Student: The target is a GIY-YIG domain-containing protein from Atribacterota, possibly just one domain of it: MSTYLLFLKLPKITNIPVGKLGQFSFPAGQYIYVGRAKKNLETRLERHQRKNKTLHWHIDYLLHYAKLEKIITYDGNDECGLAKHLAFQPGITAPVSKFGSSDCSCGSHLFHLNGSHSSLGLPPGYTIFFNS

The starting binder is an antibody Fv with a heavy and a light chain: VH: DVQLQESGPSLVKPSQTLSLTCSVTGDSISSGYWSWIRKFPGNRLEYMGYVTSSGNTFYNPSLKSRISITRDTSKNQYYLDLNSVTTEDTATYYCANEYGLYWGQGTLVTVSA VL: DIVLTQSPATLSVTPGNSVSLSCRASQSVEVNLHWYQQKSHESPRLLIKYASTSLSGIPSRFRGRGRGTRFRLSINSVETEDFGMYFCQQASERTVTFGGGTKLEIK

Which part of the target matters here?

Tutor: The site spans a strand and loop from Y74 to D78, a helix bearing K84, H85 and F88, the adjoining Q89 and P90, and a loop from S119 to Y126. Numbering is sequential along each chain, and antibody residues are marked heavy or light; all others are the target's. Every structure and every shift in binding we discuss is computed rather than measured.

Student: What happens with heavy S31N and heavy S54H, in CDR-H1 and CDR-H2?

Tutor: This mutant scores below the starting design. Both serines give way to larger polar side chains, but neither antibody has a reliable placement on the target, so contacts cannot explain the difference. The start remains the running best.

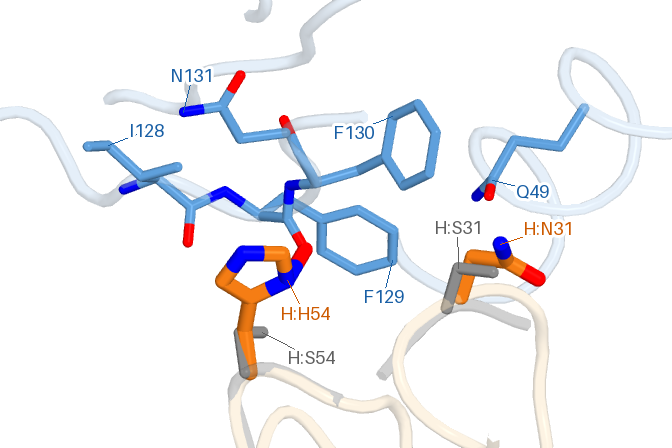
Heavy S31N and S54H with the old binder laid onto the new pose, showing old side chains in gray, new ones in orange and target Q49 and I128 to N131 in blue. These views use one predicted model apiece and draw its polar contacts as dashes; the text counts only contacts that most of the models share.

Student: And light N32T, in CDR-L1?

Tutor: Predicted affinity is lower. An amide becomes a short, branched alcohol, and the pose stays too uncertain to say why that hurts.

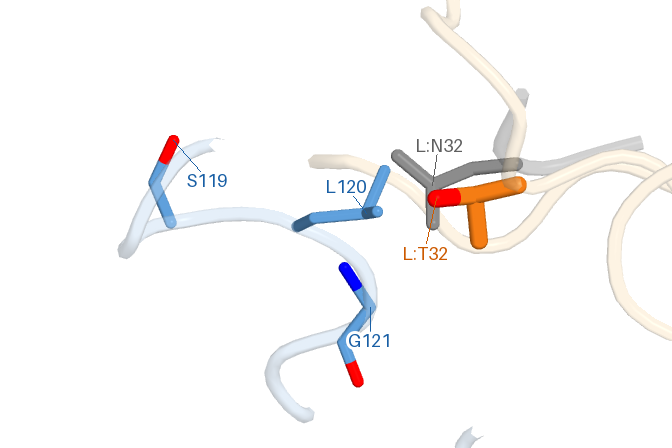
Light N32T beside target S119, L120 and G121.

Student: What about heavy Y99S, in CDR-H3?

Tutor: It scores above the start and becomes the running best. The antibody now has a credible pose, with the serine resting against F88 on the target helix. Perhaps tyrosine is too bulky to let the loop settle there, though without a dependable earlier pose that is only an inference.

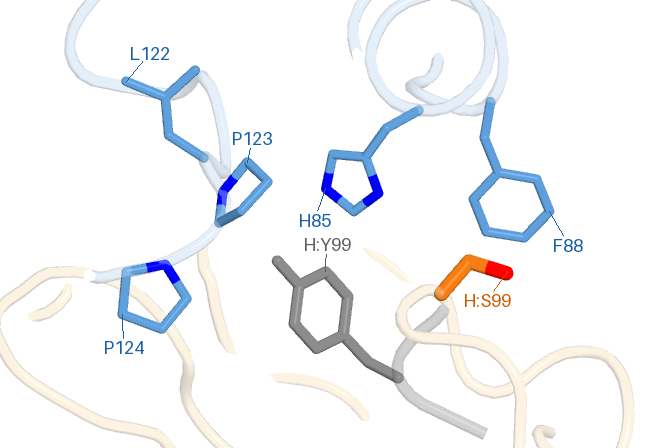
Heavy Y99S with target H85, F88, L122, P123 and P124.

Student: How does heavy L101E do, further along that loop?

Tutor: By the model, it is less likely to bind than the running best. The leucine lies against F88, and with glutamate the pose becomes uncertain. A charged group is probably a poor replacement for a hydrocarbon beside that nonpolar ring.

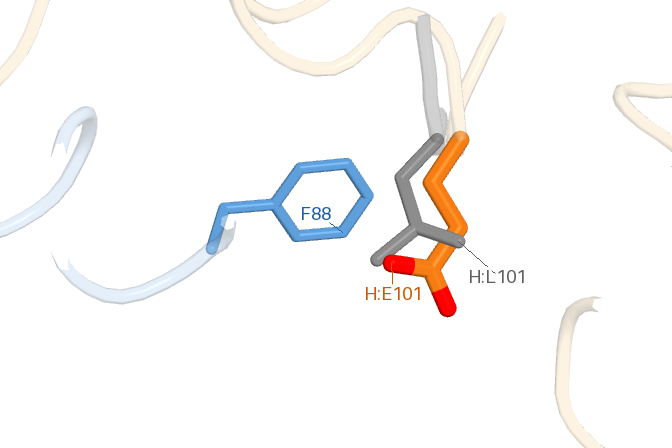
Heavy L101E, laid onto the earlier design's pose, near target F88.

Student: Suppose heavy F58N and heavy S99G come together.

Tutor: Predicted affinity is far lower, and no clear pose survives. Heavy F58, in CDR-H2, covers P124 and G125, while heavy S99 meets F88. Asparagine gives up an aromatic face suited to proline, and glycine removes a side chain and loosens the backbone. Either change could be responsible.

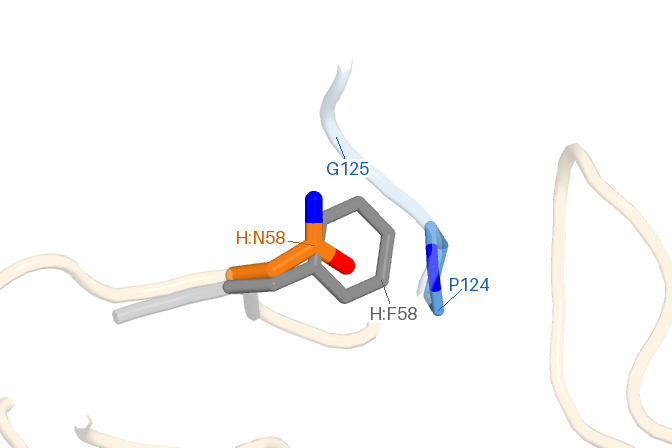
Heavy F58N near target P124 and G125.

Student: What does heavy E98P do in CDR-H3?

Tutor: That mutant is inferior by the score. The glutamate leans on H85, whereas the proline version cannot be placed with confidence. Proline has less reach and restricts the backbone, so it may lose the histidine or distort the loop.

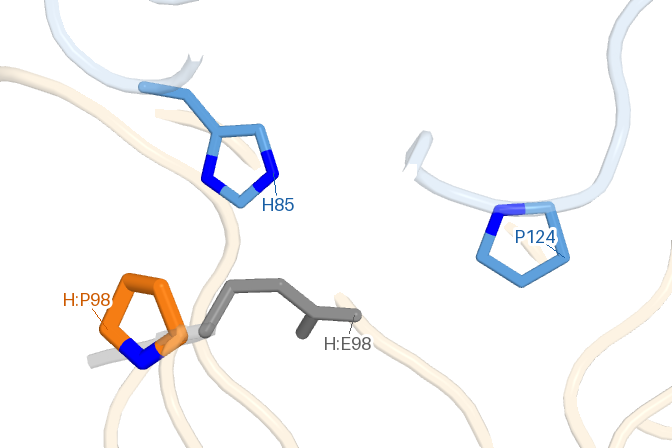
Heavy E98P with target H85 and P124.

Student: How about heavy S31L with heavy N56K?

Tutor: The pair scores below the running best. Heavy S31 only grazes C80, G81 and K84, and the leucine settles against C80. In CDR-H2, heavy N56 hydrogen-bonds to the backbone of D75; the lysine touches D75 and G76 but loses that bond and forms no salt bridge. Light Y50 and L55 gain contact with L120 and P90 respectively, while heavy S99 and light L46 leave F88. The lost bond or the thinner cover on F88 may matter, but the changes cannot be judged separately.

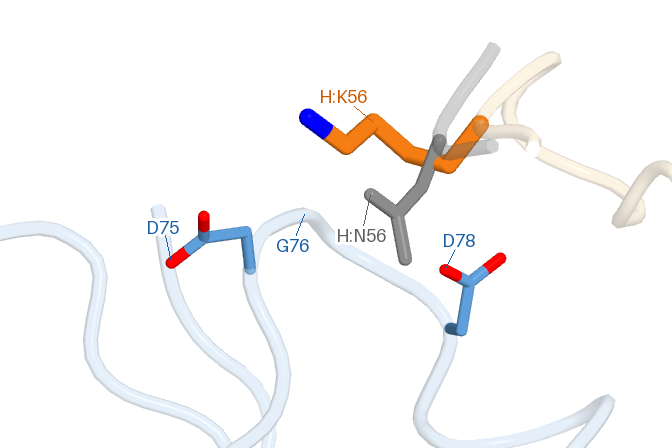
Heavy N56K near target D75, G76 and D78.

Student: And heavy S54E alone?

Tutor: Here predicted affinity is much lower, and the placement becomes unreliable. The serine sits against N77 and hydrogen-bonds to D78 through both its backbone and its hydroxyl. Glutamate cannot donate that side-chain bond and would bring a negative charge up to an aspartate. This spot seems to suit a small donor.

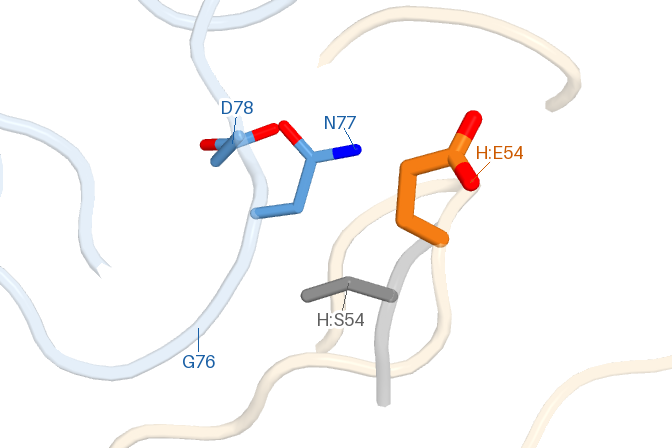
Heavy S54E with target G76, N77 and D78.

Student: What comes of light A91G and light S92T, in CDR-L3?

Tutor: Together they are inferior by the score. Light 91 just brushes L122 either way, and the threonine adds a faint touch there where serine has no lasting contact. Elsewhere, heavy E98 gains a hydrogen bond to H85, but light E30 loses its bond to S118, heavy Y33 leaves L82 and light L46 leaves F88. Any cost looks indirect, perhaps through the loop's shape.

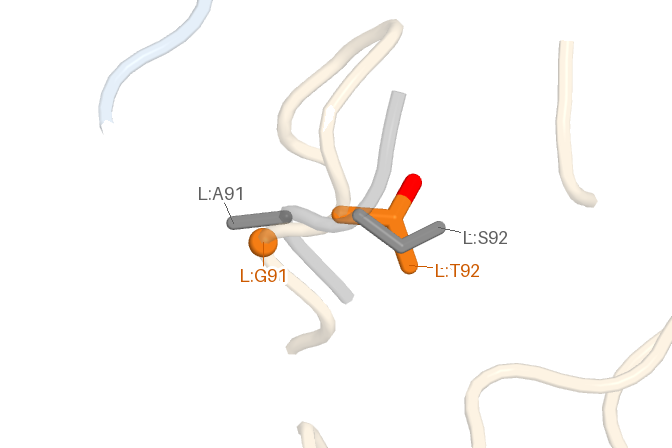
Light A91G and S92T, with no target residue close enough to be drawn.

Student: What about heavy S53G with heavy E98Y?

Tutor: Predicted affinity is far higher, and both changes carry forward in the new running best. Heavy 53, in CDR-H2, only skims D78 before and after. The tyrosine keeps the glutamate's contact with H85 and also reaches P123 and P124, spanning helix and loop. Light E30 picks up S119, while heavy Y33 loses L82 and heavy F58 loses G125. Aromatic rings fit well against histidine and proline, but this mutant alone cannot divide the credit.

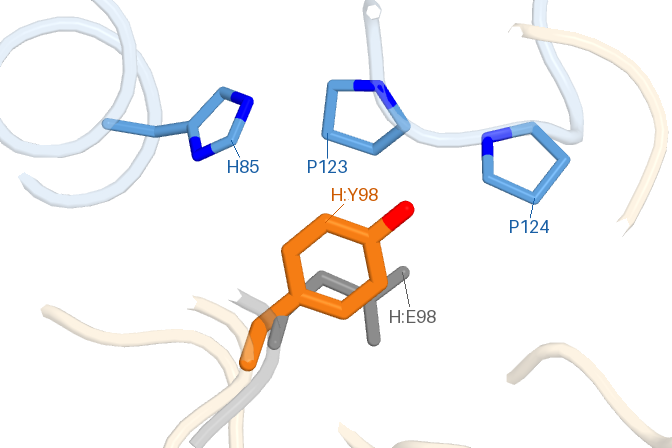
Heavy E98Y with target H85, P123 and P124.

Student: How does light K49L, in the framework, compare?

Tutor: It scores about level with the running best, so the lysine stays. Lysine lies along F88 and hydrogen-bonds to its backbone; leucine gives up the bond and touches F88 and P90. Light Y50 gains hydrogen bonds to Q89 and the G121 backbone, heavy Y33 regains L82, and heavy S54 slips off G76. These exchanges appear to cancel.

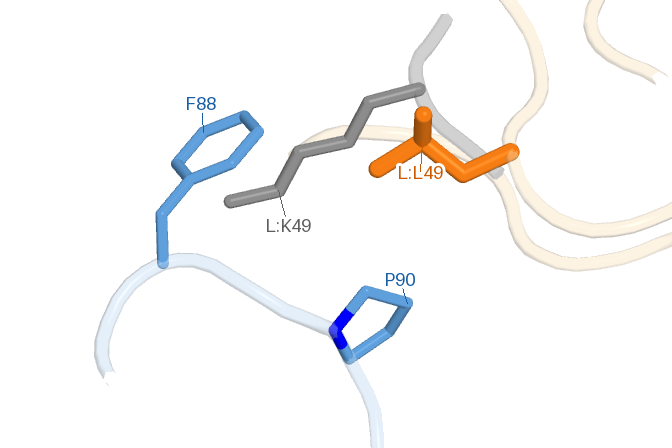
Light K49L near target F88 and P90.

Student: And heavy Y98N?

Tutor: The model makes it far less likely to bind. Tyrosine meets H85, P123 and P124, while asparagine keeps no stable contact. Since heavy G53 is still present, this isolates the tyrosine's importance in the running best, and suggests that its broad ring is what bridges those surfaces.

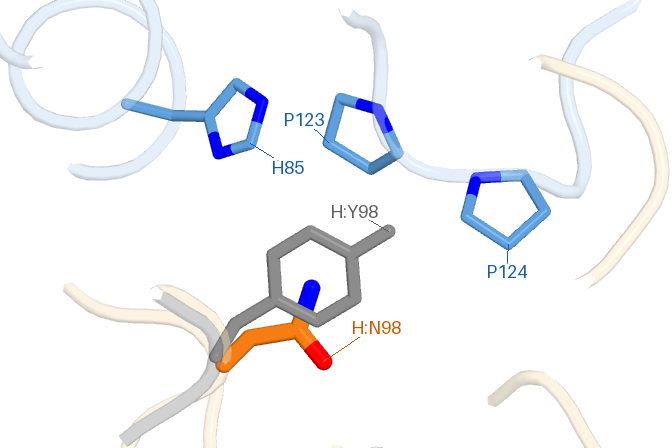
Heavy Y98N with target H85, P123 and P124.

Student: What does light N32F give?

Tutor: A mutant that is superior by the score, and it takes over as the running best. Asparagine hydrogen-bonds to the G121 backbone, whereas phenylalanine spreads across S119, L120 and G121. Light E93 now supplies a bond to that backbone, and light E30 turns its touch on S119 into a hydrogen bond. The ring seems to add coverage while a neighbour takes on the polar role. Threonine, which scores below asparagine in the starting design, offers no such breadth.

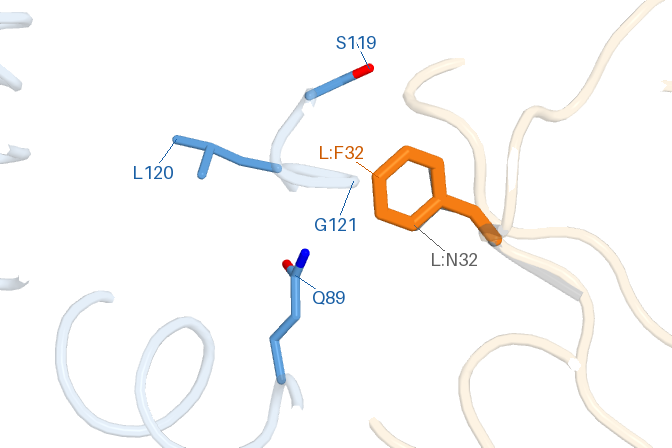
Light N32F with target Q89, S119, L120 and G121.

Student: What about heavy D27S with heavy S31N, both in CDR-H1?

Tutor: That mutant scores far below the running best, and its pose is doubtful. Heavy D27 forms a salt bridge with K84, and heavy S31 hydrogen-bonds to the same lysine. Serine removes the negative charge, and asparagine alters the donor and acceptor geometry. Disturbing both partners of K84 is a plausible cause, though their shares are unknown.

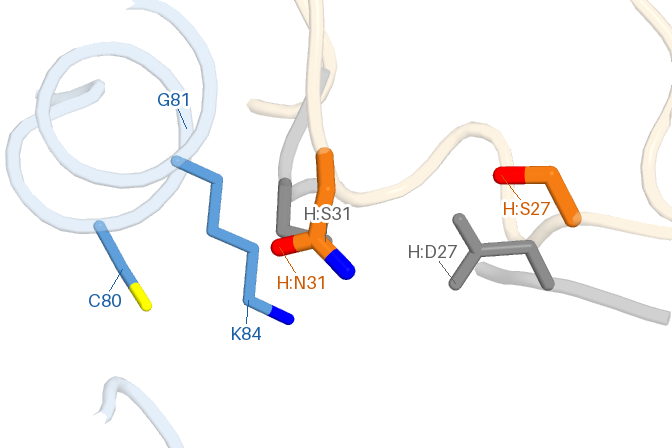
Heavy D27S and S31N near target C80, G81 and K84.

Student: And light L55P, in CDR-L2?

Tutor: Predicted affinity is essentially unchanged, and the leucine is retained. It touches F88, while proline has no consistent target contact. Other residues surround that ring, which may make this contact dispensable.

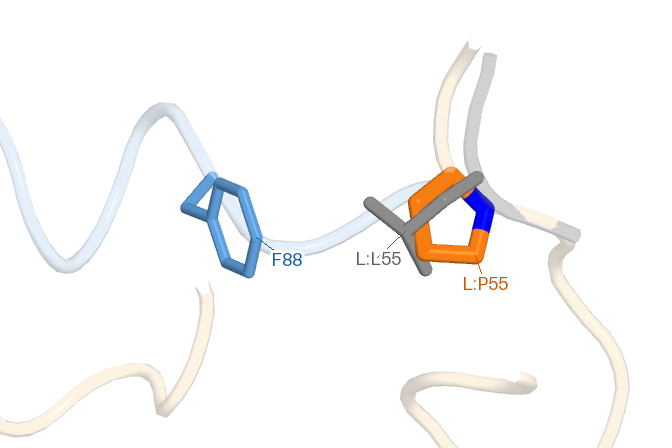
Light L55P near target F88.

Student: Which design comes out best overall?

Tutor: The one carrying heavy S53G, E98Y and Y99S with light N32F. It scores far above the start and has a confidently predicted interface: VH: DVQLQESGPSLVKPSQTLSLTCSVTGDSISSGYWSWIRKFPGNRLEYMGYVTGSGNTFYNPSLKSRISITRDTSKNQYYLDLNSVTTEDTATYYCANYSGLYWGQGTLVTVSA VL: DIVLTQSPATLSVTPGNSVSLSCRASQSVEVFLHWYQQKSHESPRLLIKYASTSLSGIPSRFRGRGRGTRFRLSINSVETEDFGMYFCQQASERTVTFGGGTKLEIK

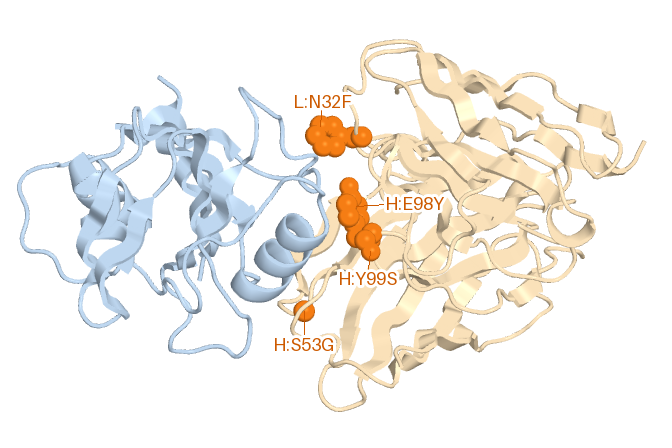
The whole final complex, with the target pale blue, the binder pale orange and side chains that differ from the start as orange spheres.

Student: So what does this target want from a binder?

Tutor: The predictions favor aromatic cover for its exposed loop. Heavy Y98 bridges H85 to P123 and P124, heavy Y33, Y50 and F58 join it around those prolines, and light F32 lies over S119 to G121. Light E30 and E93 add hydrogen bonds along the same loop. Beside F88, they favor a small serine at heavy 99 and leucine over glutamate at heavy 101, while light 49 and 55 tolerate the substitutions seen.

The charged spots appear to want matching partners: a small hydroxyl at heavy 54 for D78, supported by heavy T52, and an acid at heavy 27 with serine at heavy 31 for K84. The predictions argue against acids at heavy 54 or 101, tyrosine at heavy 99, proline or asparagine at heavy 98, threonine at light 32, and changing both partners of K84 at once.